The target is an AsnC family protein from unclassified Candidatus Bathyarchaeota, possibly a single domain of it.

Target sequence: MSERPVKAYILAIVRRGTEHDVAQRIRKFEDVTEVLITYGMWDIAARIETESLGKLDKIITDIRRITEIEQTNTLIGA

Starting nanobody, numbered sequentially along the chain: EVQLQASGGGFVQPGGSLRLSCAASGYIGSFPLVGWFRQAPGKEREFVSAIRTRGPPTTYYADSVKGRFTISRDNSKNTVYLQMNSLRAEDTATYYCAPAVSIGGEIFYYDLEYWGQGTQVTVSS

The two are predicted to dock like this:
């Protein structure tokens, strides 16, 4: 185990009315540790803790395939 | 949509110094932090340093640069600086500046592919 796993947030804007459904679908992804429905500019914030930047990229790519997601942004832990 | 642009790179001998500049196209205080990051060919992006943009100028450094690099800002010029001293070959990289945030005491940054070309620093004898 790495002492300092890769940490990230994916922030999403989703189609109105789909917030809870999309949040539940994101929670089912491996390495997603928390999913919150938020107020403001973003609808959903999901925390990811994973082994590598390569695994992070795959997870984010797969999440972005959810059709109800309109826009995303990724924050990567330093 | 404030953009950040890094400049000031160059060629330098080991032990030398360079100062990088990160100029904002708008009000730099729109971001809670501004950070410096670097990437060498074939390697992953690496955090270098960050500074708070408002209030007391709290600074953060990667262990690999502590004591050699100093981050600072000039509010009147809307610019963040990275003073790099005692440069080593391993500091060779493209340097980028980018917005950053602190969440739960941890520093996060946006994916660098969206923040411009960066500035090349090459340290060689």
């Amino acid at each position: 185990m790495s002492e300092r796993p890769v940490k990230a947030y994916i922030l999403a804007i989703v189609r109105r009315g789909t917030e809870h459904d999309v949040a539940q679908r994101i929670r089912k992804f491996e390495d997603v540790t928390e999913v919150l429905i938020t107020y403001g500019m973003w609808d959903i914030a999901a925390r990811i803790e994973t082994e590598s930047l390569g695994k992070l990229d795959k997870i984010i790519t797969d999440i972005r395939r959810i059709t109800e997601i309109e826009q995303t942004n990724t924050l990567i832990g330093a | 949509e404030v953009q950040l642009q890094a400049s000031g790179g160059g060629f330098v001998q080991p032990g030398g110094s360079l100062r990088l500049s990160c100029a904002a196209s708008g009000y730099i205080g729109s971001f809670p932090l501004v950070g410096w990051f670097r990437q060498a060919p074939g390697k992953e992006r690496e955090f270098v340093s960050a500074i708070r943009t408002r209030g007391p100028p709290t600074t953060y450094y990667a262990d690999s640069v502590k004591g050699r690099f100093t981050i600072s800002r000039d509010n009147s010029k809307n610019t963040v600086y990275l003073q790099m001293n005692s440069l080593r070959a391993e500091d060779t990289a493209t340097y980028y500046c980018a917005p950053a945030v602190s969440i739960g005491g941890e520093i996060f940054y946006y994916d660098l592919e969206y923040w411009g070309q960066g500035t090349q620093v090459t340290v060689s004898s």

All structures and outcomes here are computed rather than measured, with each effect judged by comparing predicted interfaces.

## Round 1: positions 103 and 110

In the binder's CDR3, Ile103 goes to Val and Tyr110 to Trp. Ile103 rests on target Tyr9, and Tyr110 on target Asn73 and Leu75. The variant comes out ahead in the prediction and becomes the baseline.

Val103 keeps its contact, Trp110 additionally reaches target Leu11, and binder Asp111 now packs against target Thr74 and Ile76. The larger indole probably covers more hydrophobic strand surface, though the two substitutions cannot be separated.

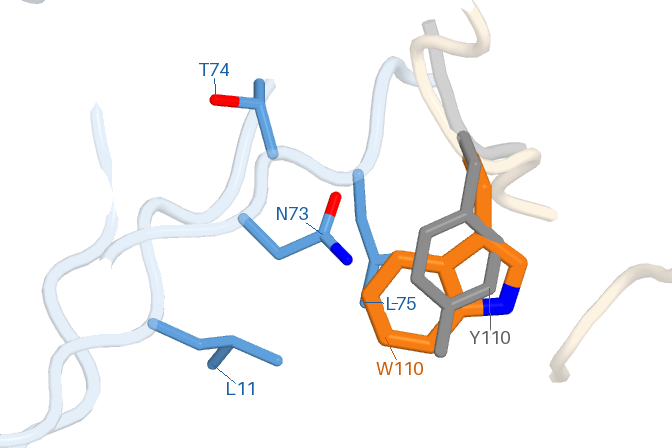
Tyr110 to Trp beside target Leu11, Asn73 and Leu75, with the old side chain gray, the new one orange and target residues blue. These views use one predicted model apiece and draw its polar contacts as dashes; the text goes by what most predictions agree on, which may be fewer bonds.

## Round 2: positions 108 and 109

Phe108 goes to Tyr and Tyr109 to Phe. Phe108 lies across target Lys7 to Tyr9 and Leu75 to Gly77. Tyr109 packs on target Ile76 to Ala78, with a backbone hydrogen bond to Ile76. This pair scores far below the baseline.

Tyr108 has the same neighbors, but Phe109 keeps only the backbone bond and the Ala78 contact, and binder Glu106 loses its salt bridge to target Arg47. Even the placement of a hydroxyl seems to matter here.

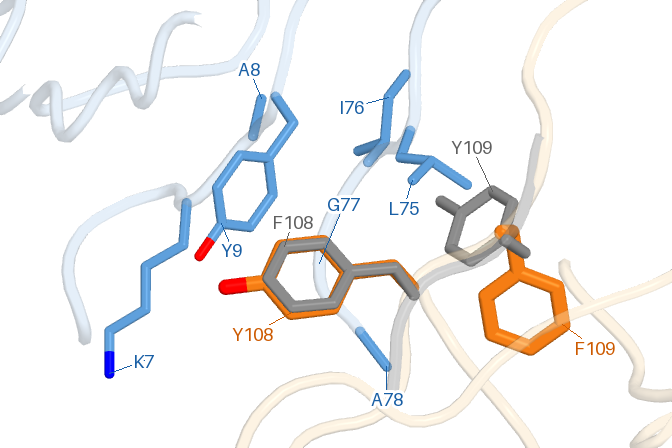
Phe108 to Tyr and Tyr109 to Phe, with target Lys7 to Tyr9 and Leu75 to Ala78.

## Round 3: positions 110 and 111

Trp110, on target Leu11, Asn73 and Leu75, returns to Tyr. Asp111, which touches target Thr74 and Ile76 and bonds to the Thr74 backbone, goes to Ser. The result is a much poorer predicted binder.

Tyr110 no longer reaches Leu11, and Ser111 retains only the backbone bond. Both side chains shrink, and the lost packing is the likely cost.

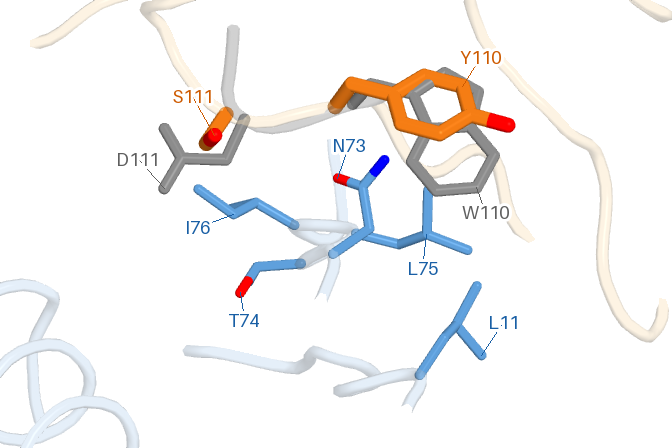
Trp110 to Tyr and Asp111 to Ser, near target Leu11 and Asn73 to Ile76.

## Round 4: positions 109 and 111

The substitutions are Tyr109 to Asp and Asp111 to Glu, at residues that bond to the backbone of target Ile76 and Thr74, respectively. The design is predicted to bind far worse.

No reliable pose emerges. A short carboxylate is plausibly a poor replacement for a ring lying against Ile76 and Ala78, although Glu111 may contribute.

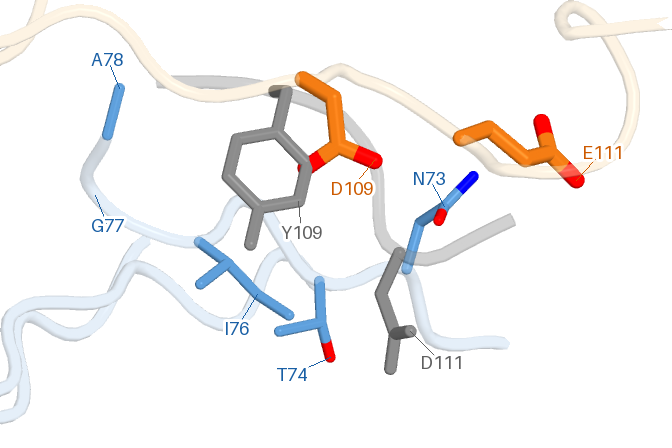
Tyr109 to Asp and Asp111 to Glu, laid onto the earlier pose near target Thr74, Ile76 and Ala78.

## Round 5: positions 101 and 108

Val101, a CDR3 residue touching target Leu75, goes to Lys, while Phe108, spanning the target's Tyr9 and Leu75 strands, goes to Tyr. The prediction puts this variant far behind.

Its placement on the target is uncertain. Both substitutions bring polar groups toward Leu75, where shedding water may be costly.

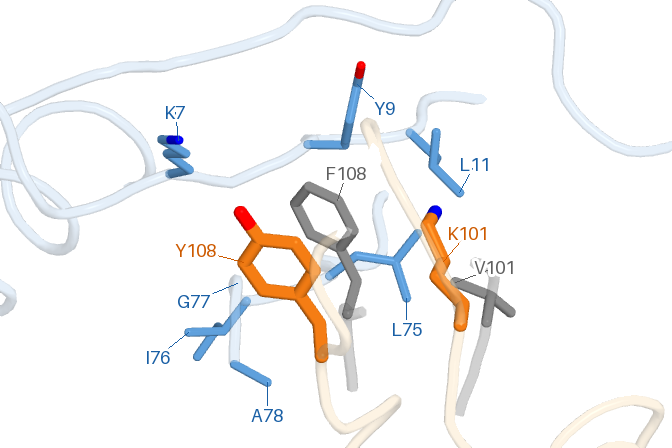
Phe108 to Tyr and Val101 to Lys, overlaid on the earlier pose with target Tyr9, Leu11 and Leu75.

## Round 6: positions 56, 111 and 113

Pro56 in CDR2 goes to Gly, Asp111 to Arg and Glu113 to Ala. Only Asp111 has steady contacts, with target Thr74 and Ile76. This combination scores above the baseline, and all three substitutions carry forward.

Arg111 preserves those contacts and extends to a target helix, packing on Ile60 and forming a salt bridge with Asp57. Its length and positive charge offer the likeliest explanation, though Gly56 and Ala113 could help indirectly.

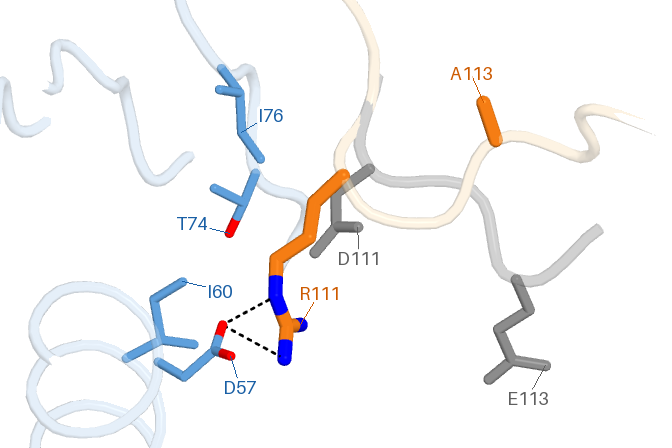
Asp111 to Arg and Glu113 to Ala, with target Asp57, Ile60, Thr74 and Ile76.

## Round 7: positions 106, 109 and 111

Glu106 goes to Pro, Tyr109 to Glu and Arg111 to Phe. Glu106 pairs with target Lys7 and Arg47, Tyr109 covers target Ile76 and Ala78, and Arg111 pairs with target Asp57. The variant comes out far behind.

The model finds no convincing arrangement. Neither Pro nor Phe can form salt bridges, and Glu109 introduces charge at a nonpolar patch, so several causes are possible.

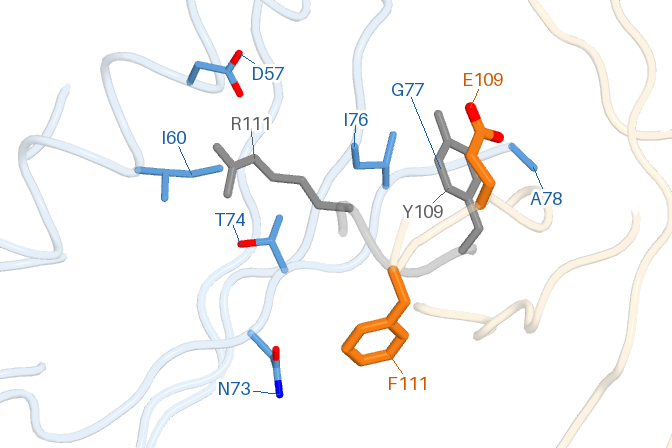
Arg111 to Phe and Tyr109 to Glu, set on the earlier pose beside target Asp57, Ile60, Ile76 and Ala78.

## Round 8: positions 101, 110 and 111

Here Val101 goes to Ala, Trp110 to Tyr and Arg111 to Ser. The first two share target Leu75, while Arg111 reaches the target helix. Predicted binding is much worse.

Ala101 still touches Leu75, but Tyr110 loses target Leu11 and Asn73, and Ser111 loses Asp57 and Ile60. The backbone bond to target Thr74 survives, suggesting that it cannot make up for lost side-chain reach.

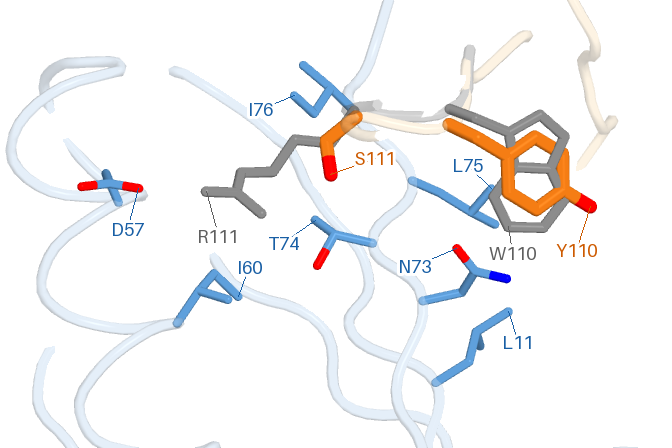
Arg111 to Ser and Trp110 to Tyr, with target Leu11, Asp57, Ile60, Asn73 and Leu75.

## Round 9: positions 107, 108 and 111

Ile107, which packs on target Ala78 and bonds to its backbone, goes to Leu. Phe108, across the target strands, goes to Tyr, and Arg111, paired with target Asp57, goes to Glu. The design scores below the baseline.

Leu107 keeps only the backbone bond. Tyr108 hydrogen-bonds to target Arg47, which loses its salt bridge with binder Glu106. Glu111 finds target Arg64 but sits close to the like-charged Asp57. New contacts, including binder Glu44 on target Leu53, may soften these losses without offsetting them.

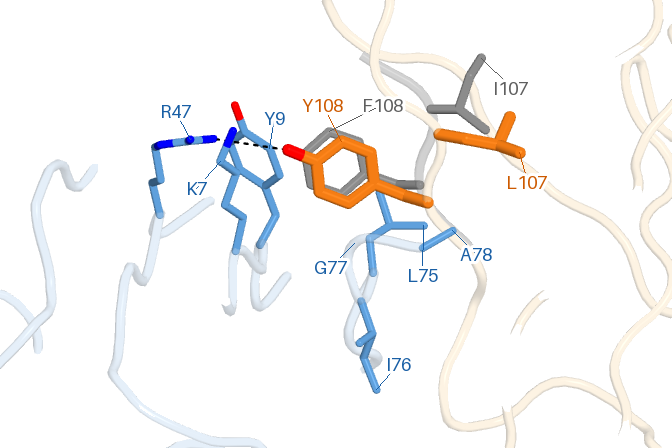
Phe108 to Tyr and Ile107 to Leu, near target Tyr9, Arg47 and Leu75 to Ala78.

## Round 10: positions 101 and 107

Val101 goes to Gln and Ile107 to Ala, changing the residues on target Leu75 and Ala78, respectively. This is a far poorer predicted binder.

With no dependable pose, the reason is tentative: one hydrophobic contact turns polar while the other loses most of its bulk.

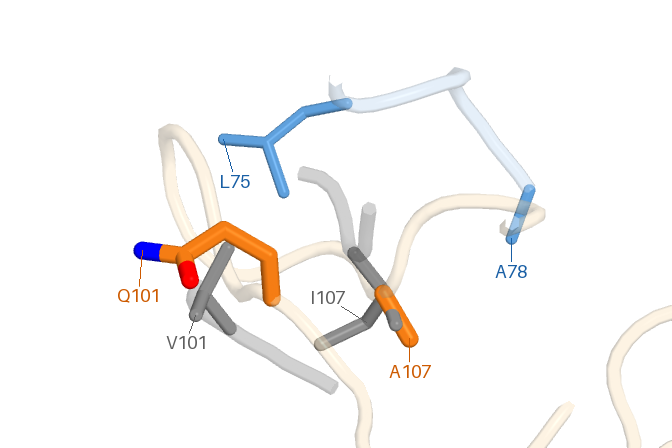
Ile107 to Ala and Val101 to Gln, placed on the earlier pose with target Leu75 and Ala78.

## Round 11: positions 103, 106 and 109

Val103 goes to Phe, Glu106 to Asn and Tyr109 to Arg. The old residues meet the target at Tyr9, at Lys7 and Arg47, and at Ile76 and Ala78, respectively. The variant scores far below the baseline.

The model cannot place it confidently. Asn106 lacks the charge for salt bridges, Phe103 may crowd Tyr9, and Arg109 may suit its nonpolar surroundings no better than the acids did.

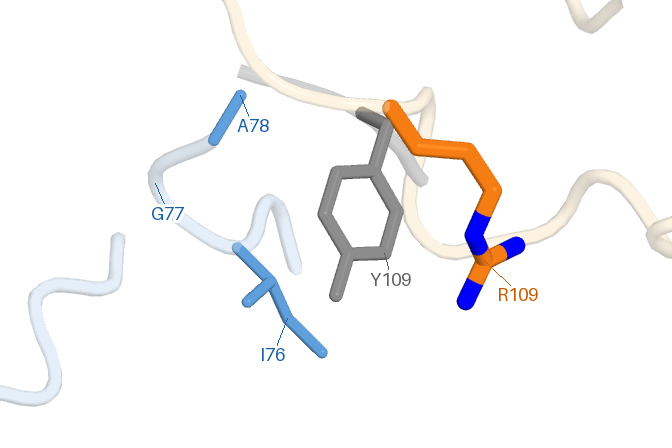
Tyr109 to Arg, laid onto the earlier pose beside target Ile76, Gly77 and Ala78.

## Round 12: positions 107, 109 and 110

Ile107 goes to Leu, Tyr109 to Phe and Trp110 to Tyr, at residues that together line the target strand from Asn73 to Ala78. The design comes out well behind, by a large margin.

The backbone bonds persist, but the target loses packing at Ala78 from position 107, at Ile76 from 109, and at Leu11 and Asn73 from 110. Arg111 also leaves target Ile60. Chemically similar side chains apparently do not reproduce the fit.

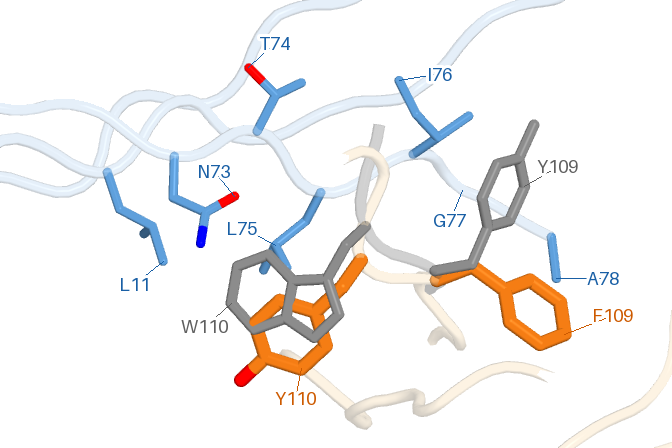
Tyr109 to Phe and Trp110 to Tyr, with target Leu11 and Asn73 to Ala78.

## Round 13: positions 106, 110 and 111

Glu106 and Arg111, the partners of target Lys7, Arg47 and Asp57, each go to Gln. Trp110, over target Leu11 and Leu75, goes to Ile. The variant is predicted to bind much worse.

No trustworthy pose results. Glutamine can hydrogen-bond but cannot pair charges, and Ile offers less surface than Trp, so the blame may be shared.

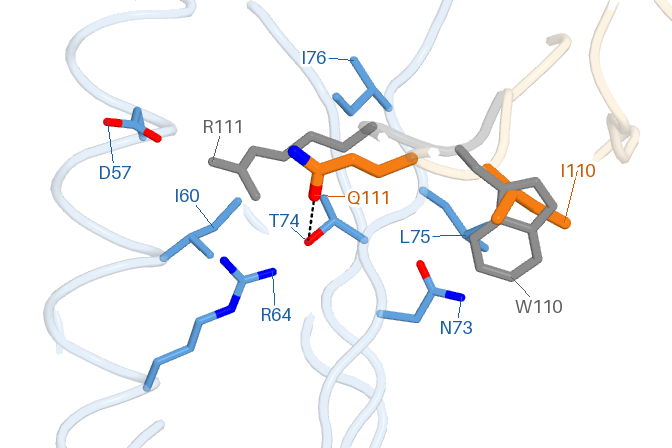
Arg111 to Gln and Trp110 to Ile, overlaid on the earlier pose with target Asp57, Ile60, Asn73 and Leu75.

## Round 14: positions 52 and 57

In the binder's CDR2, Arg52 goes to Ser and Pro57 to Gly. Neither has a steady target contact. The variant scores about level with the baseline and is not carried forward.

The new residues also stay clear of the target. Trp110 loses target Leu11 and Asn73 at no evident cost, a caution against explaining its value by those contacts alone.

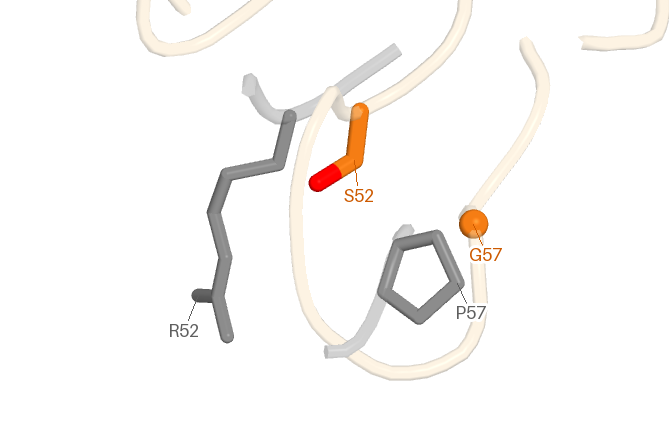
Arg52 to Ser and Pro57 to Gly, with no target residue close enough to be drawn.

## Round 15: positions 103, 109 and 110

Val103, on target Tyr9, returns to Ile. Tyr109, on target Ile76 and Ala78, goes to Trp, and Trp110, on target Leu11, Asn73 and Leu75, goes to Ile. The prediction leaves this design far behind.

Ile103 still meets Tyr9, but Trp109 loses packing on Ile76, Ile110 touches only Leu75, and Arg111 slips off target Ile60. Shape probably matters more than sheer bulk at 109.

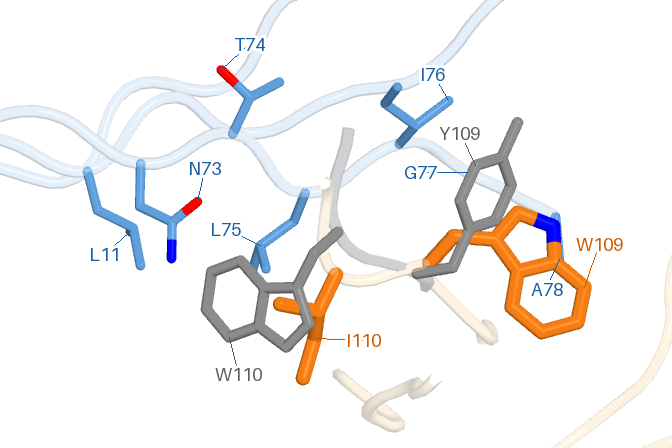
Tyr109 to Trp and Trp110 to Ile, near target Leu11 and Asn73 to Ala78.

## Round 16: positions 33, 57 and 102

The binder's Leu33 in CDR1 goes to Ala, Pro57 in CDR2 to Gly, and Ser102 in CDR3 to Val. None touches the target steadily. The result is a better predicted binder and becomes the baseline.

The new residues make no steady contacts either, although Trp110 gains target Thr74. The contacts do not really explain the improvement, which might reflect a subtle change in how CDR3 is supported.

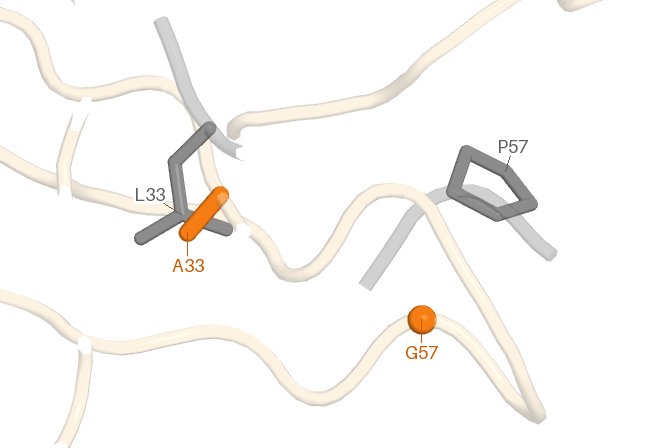
Leu33 to Ala and Pro57 to Gly, with no target residue near enough to show.

## Round 17: positions 101, 108 and 109

Val101 goes to Ile, Phe108 to Leu and Tyr109 to Asn. Between them, the old residues cover target Ala8, Tyr9 and Leu75 to Ala78. This variant scores far below the baseline.

Its pose is unresolved. Removing two adjacent aromatic rings likely strips much of the central packing, and the effect of Ile101 cannot be distinguished.

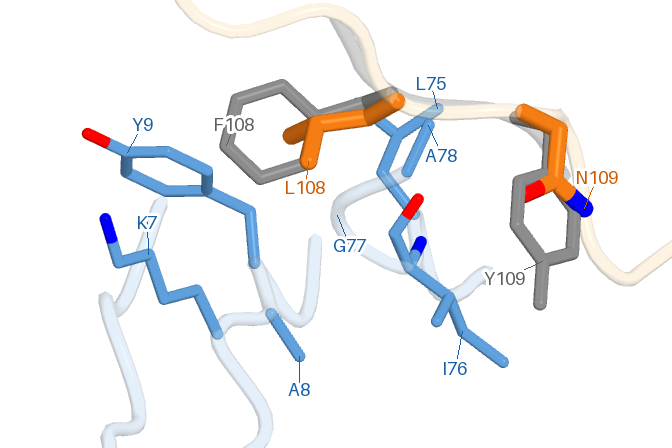
Phe108 to Leu and Tyr109 to Asn, set on the earlier pose with target Ala8, Tyr9 and Leu75 to Ala78.

## What the predictions favor

The best design comes from round 16 and is predicted to bind far better than the start, with a confidently modelled interface. It carries Leu33 to Ala, Pro56 to Gly, Pro57 to Gly, Ser102 to Val, Ile103 to Val, Tyr110 to Trp, Asp111 to Arg and Glu113 to Ala.

Final sequence: EVQLQASGGGFVQPGGSLRLSCAASGYIGSFPAVGWFRQAPGKEREFVSAIRTRGGGTTYYADSVKGRFTISRDNSKNTVYLQMNSLRAEDTATYYCAPAVVVGGEIFYWRLAYWGQGTQVTVSS

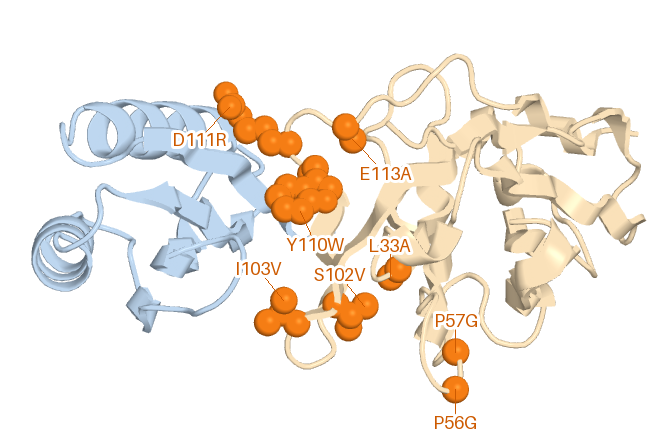
The whole final complex, with the target pale blue, the binder pale orange and side chains that differ from the start as orange spheres.

The predictions favor a CDR3 that pairs with the target's strand through backbone hydrogen bonds from binder positions 107, 109 and 111 to Ala78, Ile76 and Thr74. Along it, they favor Ile107 on Ala78, Phe108 across Tyr9 and Leu75, Tyr109 on Ile76, and Trp110 over Leu11 and Leu75. Compact hydrophobic residues at binder 101 and 103 meet target Leu75 and Tyr9, and framework Phe47 adds packing on Ala78.

Complementary charges flank this core: an acid at binder 106 for target Lys7 and Arg47, and a long, basic side chain at 111 for target Asp57 and Ile60.

The changes to avoid are removing those charges, putting polar residues at 101, shrinking 107 or 110, and replacing Phe108 or Tyr109, even with other aromatics. Because substitutions always came in groups, these are patterns rather than isolated effects. Positions without steady target contact appear to offer the most freedom.